The target is thymidine kinase from Bacillota.

Target sequence: MTGEITLYWGTMYSGKTSALISDLIKAGEEAICFKPMIDNRYSNDCIVSHDGIEFPATPIQKASEIFLLLDNKITTIGIDEASLFENDPTFVPTVLKLRDMGYHVILSGLDRTSEDTIFTAMSYLASMADNCVKLRTKCSDCKTNLATISFYIGSEPKTSAIKVGGVGEYIPLCRSCANKRWGK

Starting binder: QKRRRSPRSIRRALARELLKFFRKNEDNYDEKIDYIFDKYRDLFLEHGITAAEFAEFKAQYRIALEIYLA

Predicted complex (target, then binder):
Amino acid sequence: MTGEITLYWGTMYSGKTSALISDLIKAGEEAICFKPMIDNRYSNDCIVSHDGIEFPATPIQKASEIFLLLDNKITTIGIDEASLFENDPTFVPTVLKLRDMGYHVILSGLDRTSEDTIFTAMSYLASMADNCVKLRTKCSDCKTNLATISFYIGSEPKTSAIKVGGVGEYIPLCRSCANKRWGK
Amino acid sequence: QKRRRSPRSIRRALARELLKFFRKNEDNYDEKIDYIFDKYRDLFLEHGITAAEFAEFKAQYRIALEIYLA
């Protein structure tokens, strides 16, 4: 089988991790899942959808570590919170190499920062993906528009666009409602 | 039936331990591979892996390391 890249992306709460988990379950024992080590919101050894569905996952510091963690039965590789690898220069090359080696690589991550800017690596992989699915949920404020922004509502000032936030630190907003909160 | 470990689970534990060494020290890869594989050898044999299969796993890991280092 030739390799493929599938990307599920959107705001927080858009269902992207659930979509990833559904695909990994279909692959069964041929699947392995990874997540960035800085994503410690839950257990270090799993990913969790926002509705509570779990799947085993191995924390990694950089994507190239994946090459050292595969076995010969693996055909399907999941990467959750993939946007958190933005500053990892091995991330894009690793995903492309894994595809070229014949793996189905399935990514789940944010499409943009909470400041309405792009993740360069995610945008590149969206163009390179064989299957690219943008997932949307309703704006938490107006409840009518589809959200575009994962809006930060935490009490601490953000120190980085790639900061992992806990439950309740972000809400999905449309751009109009986000602008109102920003005072624009 | 308690504490059954599959050979696959043991392989993953070994790989994770090697990765911890590589994160801390970026040279002497051959010595670290030999050390960790020797540490796990008896555990593999106790779980039904032949010495030949263990040697093959070690050889395949060295190939994976070349890809990682490239």

All structures and binding outcomes here are computational predictions, and none has been measured.

## Step 1: Phe22

What happens when F22I replaces an aromatic ring in the binder's first helix with a smaller, branched side chain?

Result: The design ranks better and becomes the template, the running best on which further edits are made. Ile22 rests against the target's Leu68, as Phe22 did. It may fit more comfortably, though the contacts alone do not explain the gain.

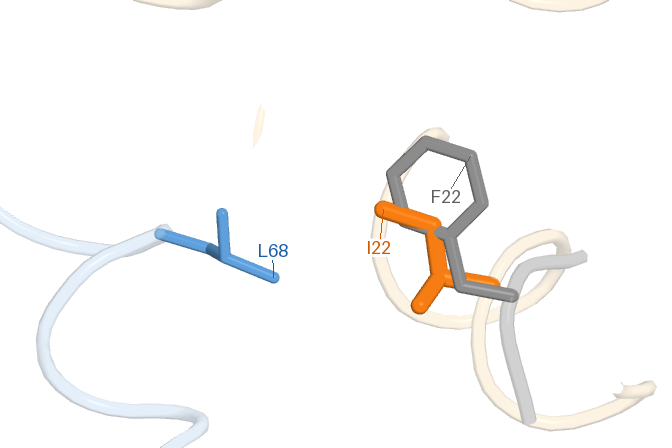
F22I beside target Leu68, with the old side chain in gray, the new one in orange and the target in blue. Throughout, dashed lines are the polar contacts of just the one model drawn; only those that persist from model to model count as bonds in the text.

## Step 2: Leu19

Does L19I, which only moves a branch in a helix 1 side chain, make a difference?

Result: It underperforms in silico, so Leu19 stays. Leucine lies against the target's Glu65 and Leu69, and isoleucine also reaches Leu68. Touching more of the target evidently does not guarantee a better fit.

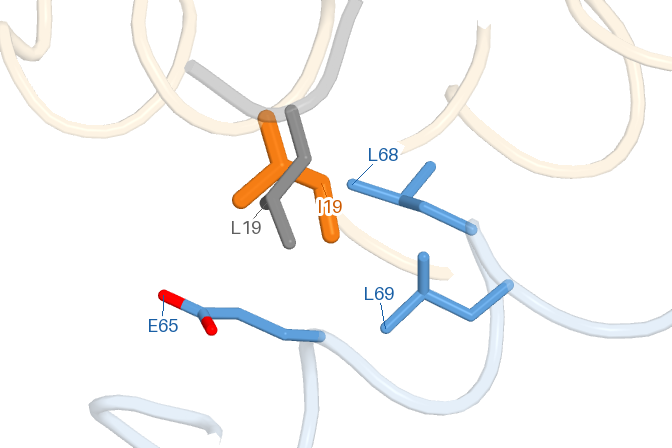
L19I with target Glu65, Leu68 and Leu69.

## Step 3: Ile67

How does the design respond to I67P, near the end of helix 3?

Result: The predicted loss is large, and the edit is dropped. Ile67 sits against the target's Phe67, whereas the proline variant cannot be placed reliably. Proline lacks the backbone NH that a helix uses for hydrogen bonding, and it probably covers the aromatic ring less well.

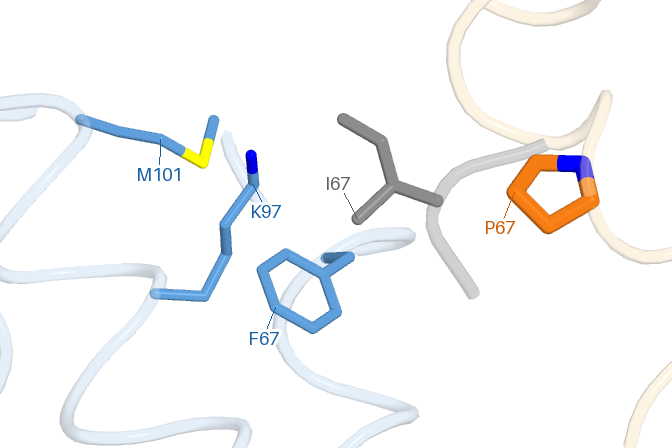
I67P laid onto the earlier pose, with target Phe67, Lys97 and Met101.

## Step 4: Arg23, Tyr61 and Tyr68

What do R23Q in helix 1 and Y61H and Y68K in helix 3 do together?

Result: The variant ranks far worse and is set aside. In the template, Arg23 touches the target's Gln61 and forms a salt bridge with Glu65. Tyr61 meets Leu68, while Tyr68 spreads across Lys62, Ser64, Glu65 and Leu68. With that charge pair and both tyrosines gone, no dependable binding arrangement emerges, but no single edit can be blamed.

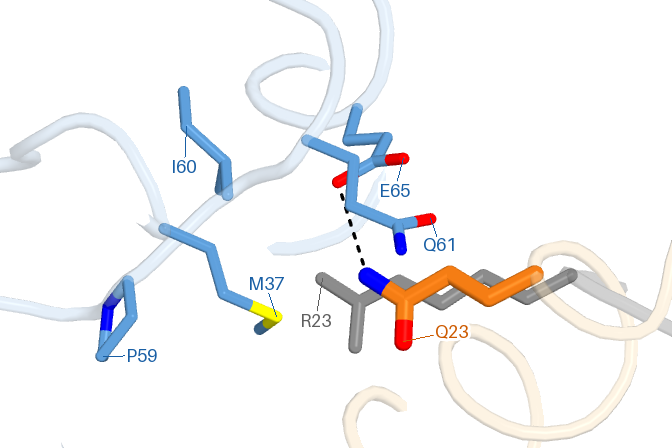
R23Q with target Met37, Pro59, Ile60, Gln61 and Glu65.

## Step 5: Ala15

What does A15V, a little extra bulk in helix 1, achieve?

Result: It is predicted to be harmless but no help, so Ala15 remains. Alanine only grazes the target's Leu68 and Leu69. Valine settles against Leu69, and the binder's Arg11 picks up target Asp71, yet the ranking hardly moves.

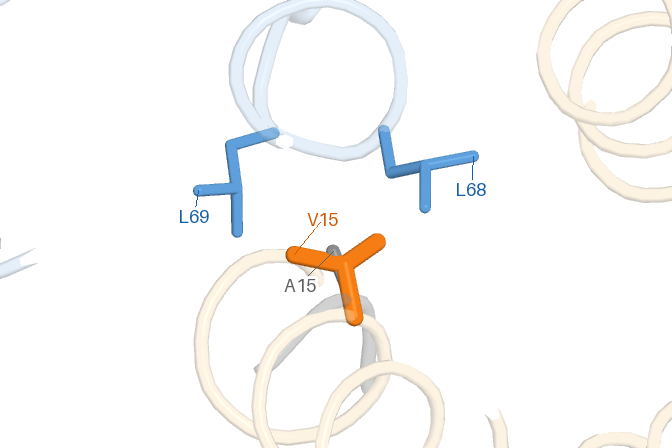
A15V with target Leu68 and Leu69.

## Step 6: Arg23

What if R23F alone exchanges a positive charge for an aromatic ring?

Result: The design underperforms badly in silico, and the template keeps Arg23. Phenylalanine cannot reproduce the salt bridge to the target's Glu65, and the binder's placement becomes uncertain. A long, positive side chain appears to suit this polar spot beside Gln61.

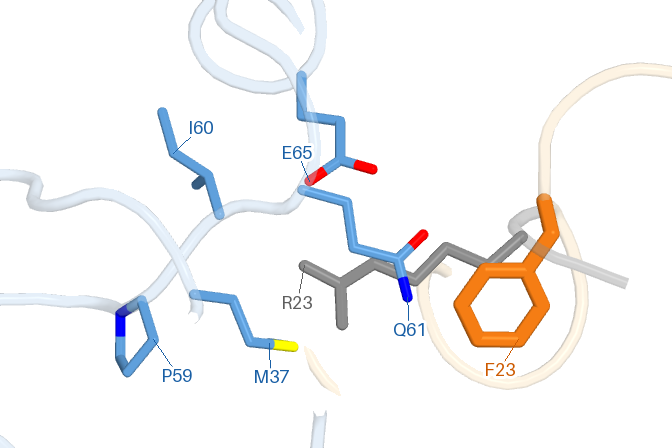
R23F laid onto the earlier pose, with target residues including Gln61 and Glu65.

## Step 7: Arg16

How does R16P, in the middle of helix 1, fare?

Result: It is predicted to be very harmful and is discarded. Arg16 hydrogen-bonds to Thr58 on a target strand, while Pro16 makes no lasting contact. Proline may also kink the helix, so the lost bond need not be the whole explanation.

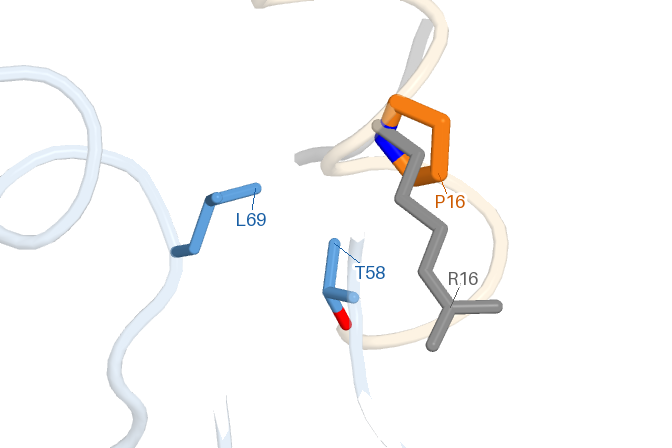
R16P with target Thr58 and Leu69.

## Step 8: Leu19

Where does L19V, a shorter hydrophobic side chain, leave the design?

Result: It ranks about level with the template, which keeps Leu19. Valine retains the target's Glu65 and Leu69 and adds Leu68, while the binder's Arg23 gains target Met37. Isoleucine had the same partners as valine and did worse, so neither those contacts nor their shared branching explains the outcomes.

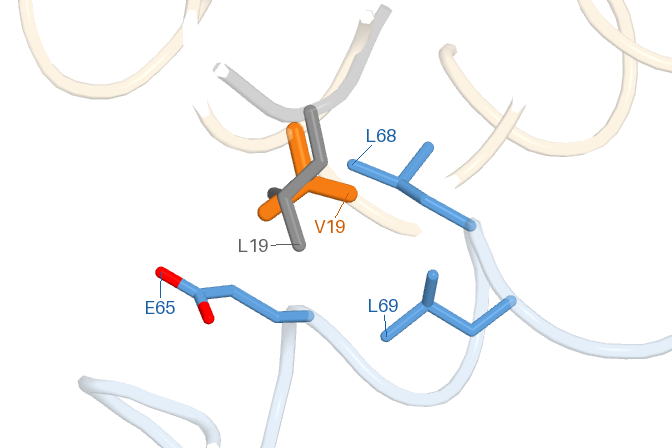
L19V with target Glu65, Leu68 and Leu69.

## Step 9: Leu65

What follows when L65E puts a negative charge into helix 3?

Result: A large predicted loss follows, and Leu65 stays. This binder residue presses against Leu68 on a target helix, and with glutamate the model finds no convincing way to dock. A carboxylate probably pays heavily for giving up water beside a hydrocarbon side chain.

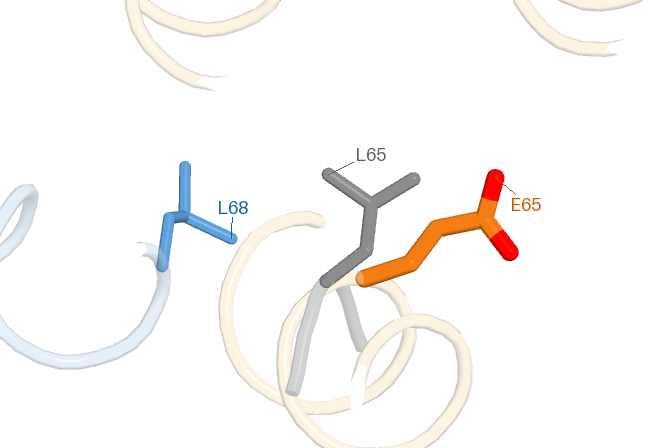
L65E laid onto the earlier pose, with target Leu68.

## Step 10: Leu19

And what does L19K, with its long, positively charged side chain, bring?

Result: It ranks far worse and is not kept. Leu19 contacts the target's Glu65 and Leu69, but the lysine variant has no trustworthy placement. Although the nearby glutamate offers an opposite charge, this position seems to need a nonpolar side chain, perhaps to cover Leu69.

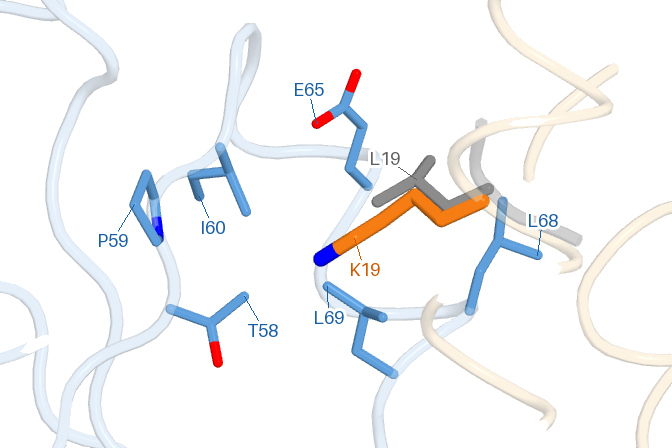
L19K laid onto the earlier pose, with target residues including Glu65, Leu68 and Leu69.

## Step 11: Glu26, Arg62 and Ile67

What is the combined effect of E26P in a loop and R62K and I67L in helix 3?

Result: The variant outperforms the template in silico, and all three edits carry forward. Positions 26 and 62 make no stable target contact before or after. Where the template's Ile67 meets target Phe67, Leu67 also reaches Met101. Better hydrophobic coverage is a plausible cause, but the edits come together, so none can claim the credit.

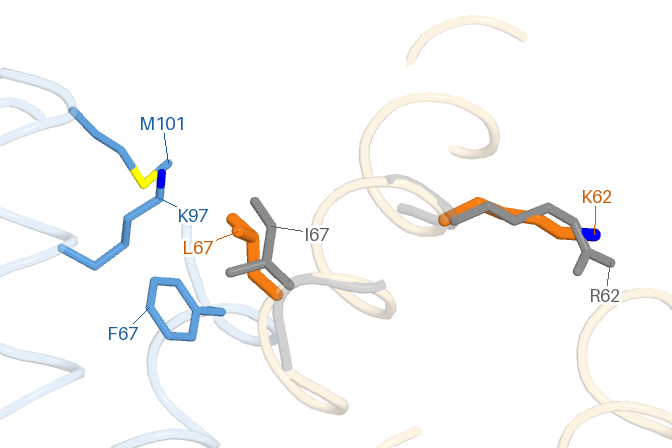
I67L and R62K, with target Phe67, Lys97 and Met101.

## Step 12: Leu65

What happens when L65G removes a helix 3 side chain altogether?

Result: The ranking falls sharply, and the template is unchanged. Gly65 hardly brushes the target's Leu68, which leucine covered. Elsewhere, the binder's Arg11 gains target Asp71 and a hydrogen bond to the Leu70 backbone, and Ala15 meets target Leu69, but these do not compensate. As with glutamate, lost hydrophobic packing is a likely cause, and glycine may also loosen the helix.

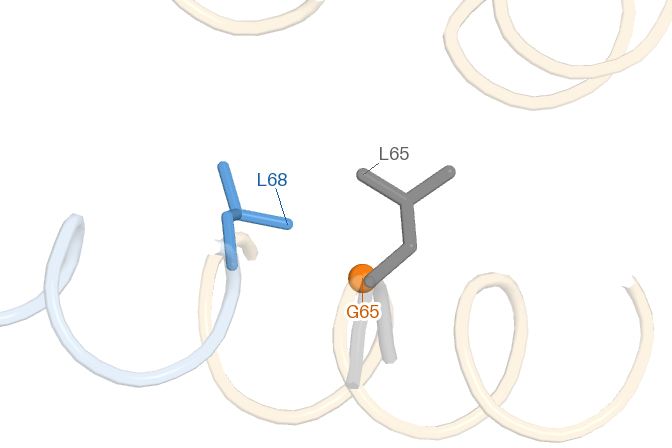
L65G with target Leu68.

## Step 13: Ile10

Does I10L, a swap between isomers early in helix 1, matter?

Result: It brings a predicted gain and joins the template. Neither residue holds a contact with the target, so the interface offers no direct explanation. Leucine generally favors helices more than isoleucine does, which might steady the binder.

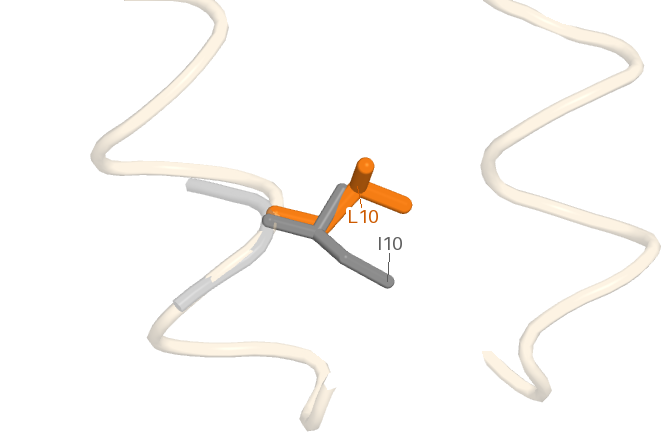
I10L, with no target residue close enough to be drawn.

## Step 14: Asp30

What comes of D30E, which lengthens an acidic side chain in helix 2?

Result: The prediction is essentially unchanged, and Asp30 stays. Neither side chain engages the target, and the charge is preserved, which plausibly leaves the interface undisturbed.

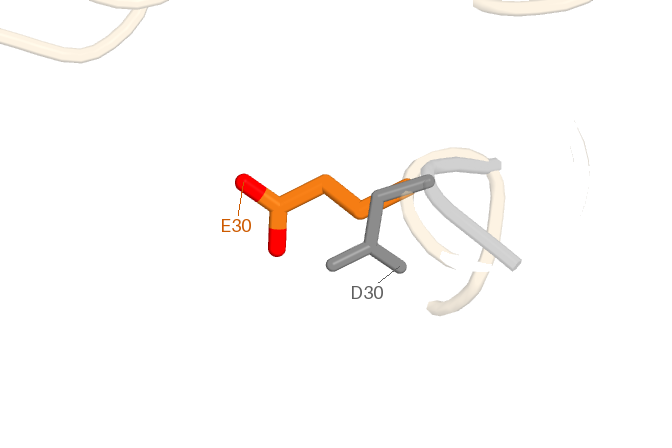
D30E, with no target residue close enough to be drawn.

## Step 15: Arg8, Arg12 and Arg23

How do R8K, R12V and R23L, all in helix 1, perform together?

Result: They rank far worse and are dropped. Arg8 forms a salt bridge with the target's Asp71, touches Lys73 and hydrogen-bonds to the Glu29 backbone, whereas Lys8 has only a hydrogen bond to the Ala31 backbone. Position 12 stays marginal, skimming target Asp71 before and Thr58 and Leu69 after. Leu23 loses both Gln61 and the Glu65 salt bridge. The missing charge pairs probably matter, though their effects cannot be separated.

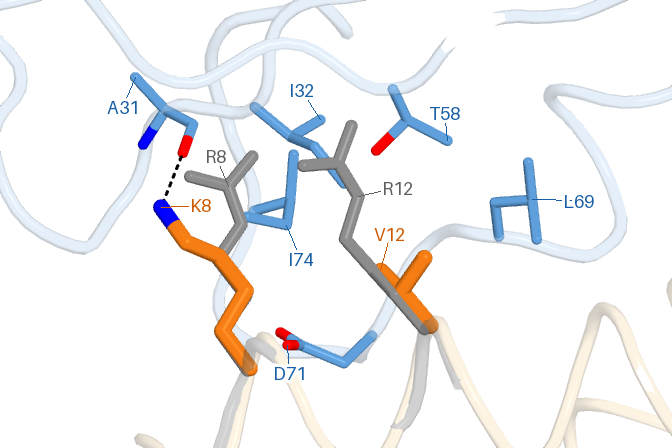
R8K and R12V, with the old binder laid onto the new pose and target residues including Ala31, Thr58, Leu69 and Asp71.

## What this target wants

The best design overall comes from step 13. It carries I10L, F22I, E26P, R62K and I67L, ranks far better than the start, and has a confidently predicted interface.

Final binder: QKRRRSPRSLRRALARELLKFIRKNPDNYDEKIDYIFDKYRDLFLEHGITAAEFAEFKAQYKIALELYLA

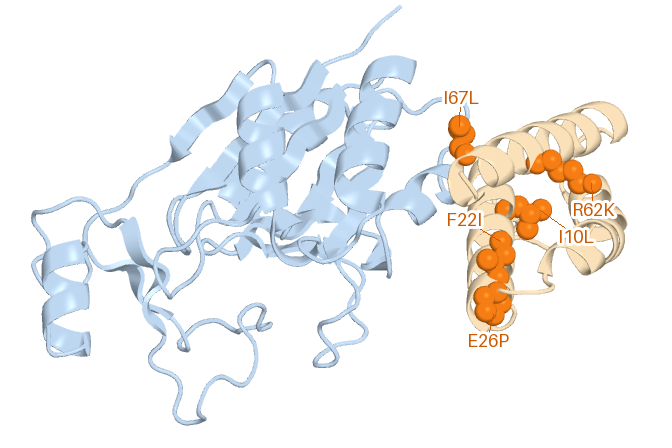
The final complex, with the target in pale blue, the binder in pale orange and side chains that differ from the start as orange spheres.

The predictions favor hydrophobic cover for the target helix that carries Phe67, Leu68 and Leu69. The binder's Tyr61, Ala64, Leu65 and Tyr68 gather around Leu68, its Leu67 meets Phe67 and Met101, and its Leu19 meets Leu69. At position 19, leucine or valine is preferred to isoleucine. Isoleucine is favored over phenylalanine at 22, although it is not among the final design's steady contacts.

Around this patch, the predictions favor arginines: Arg23 for the target's Glu65, Arg16 for Thr58, and Arg8 for Asp71 and the Glu29 backbone. The support for Arg8 and the two tyrosines is less direct, since they change only alongside other edits.

The predictions disfavor lysine at binder position 19, glutamate or glycine at 65, proline at 16 or 67, and giving up the positive charge at 23.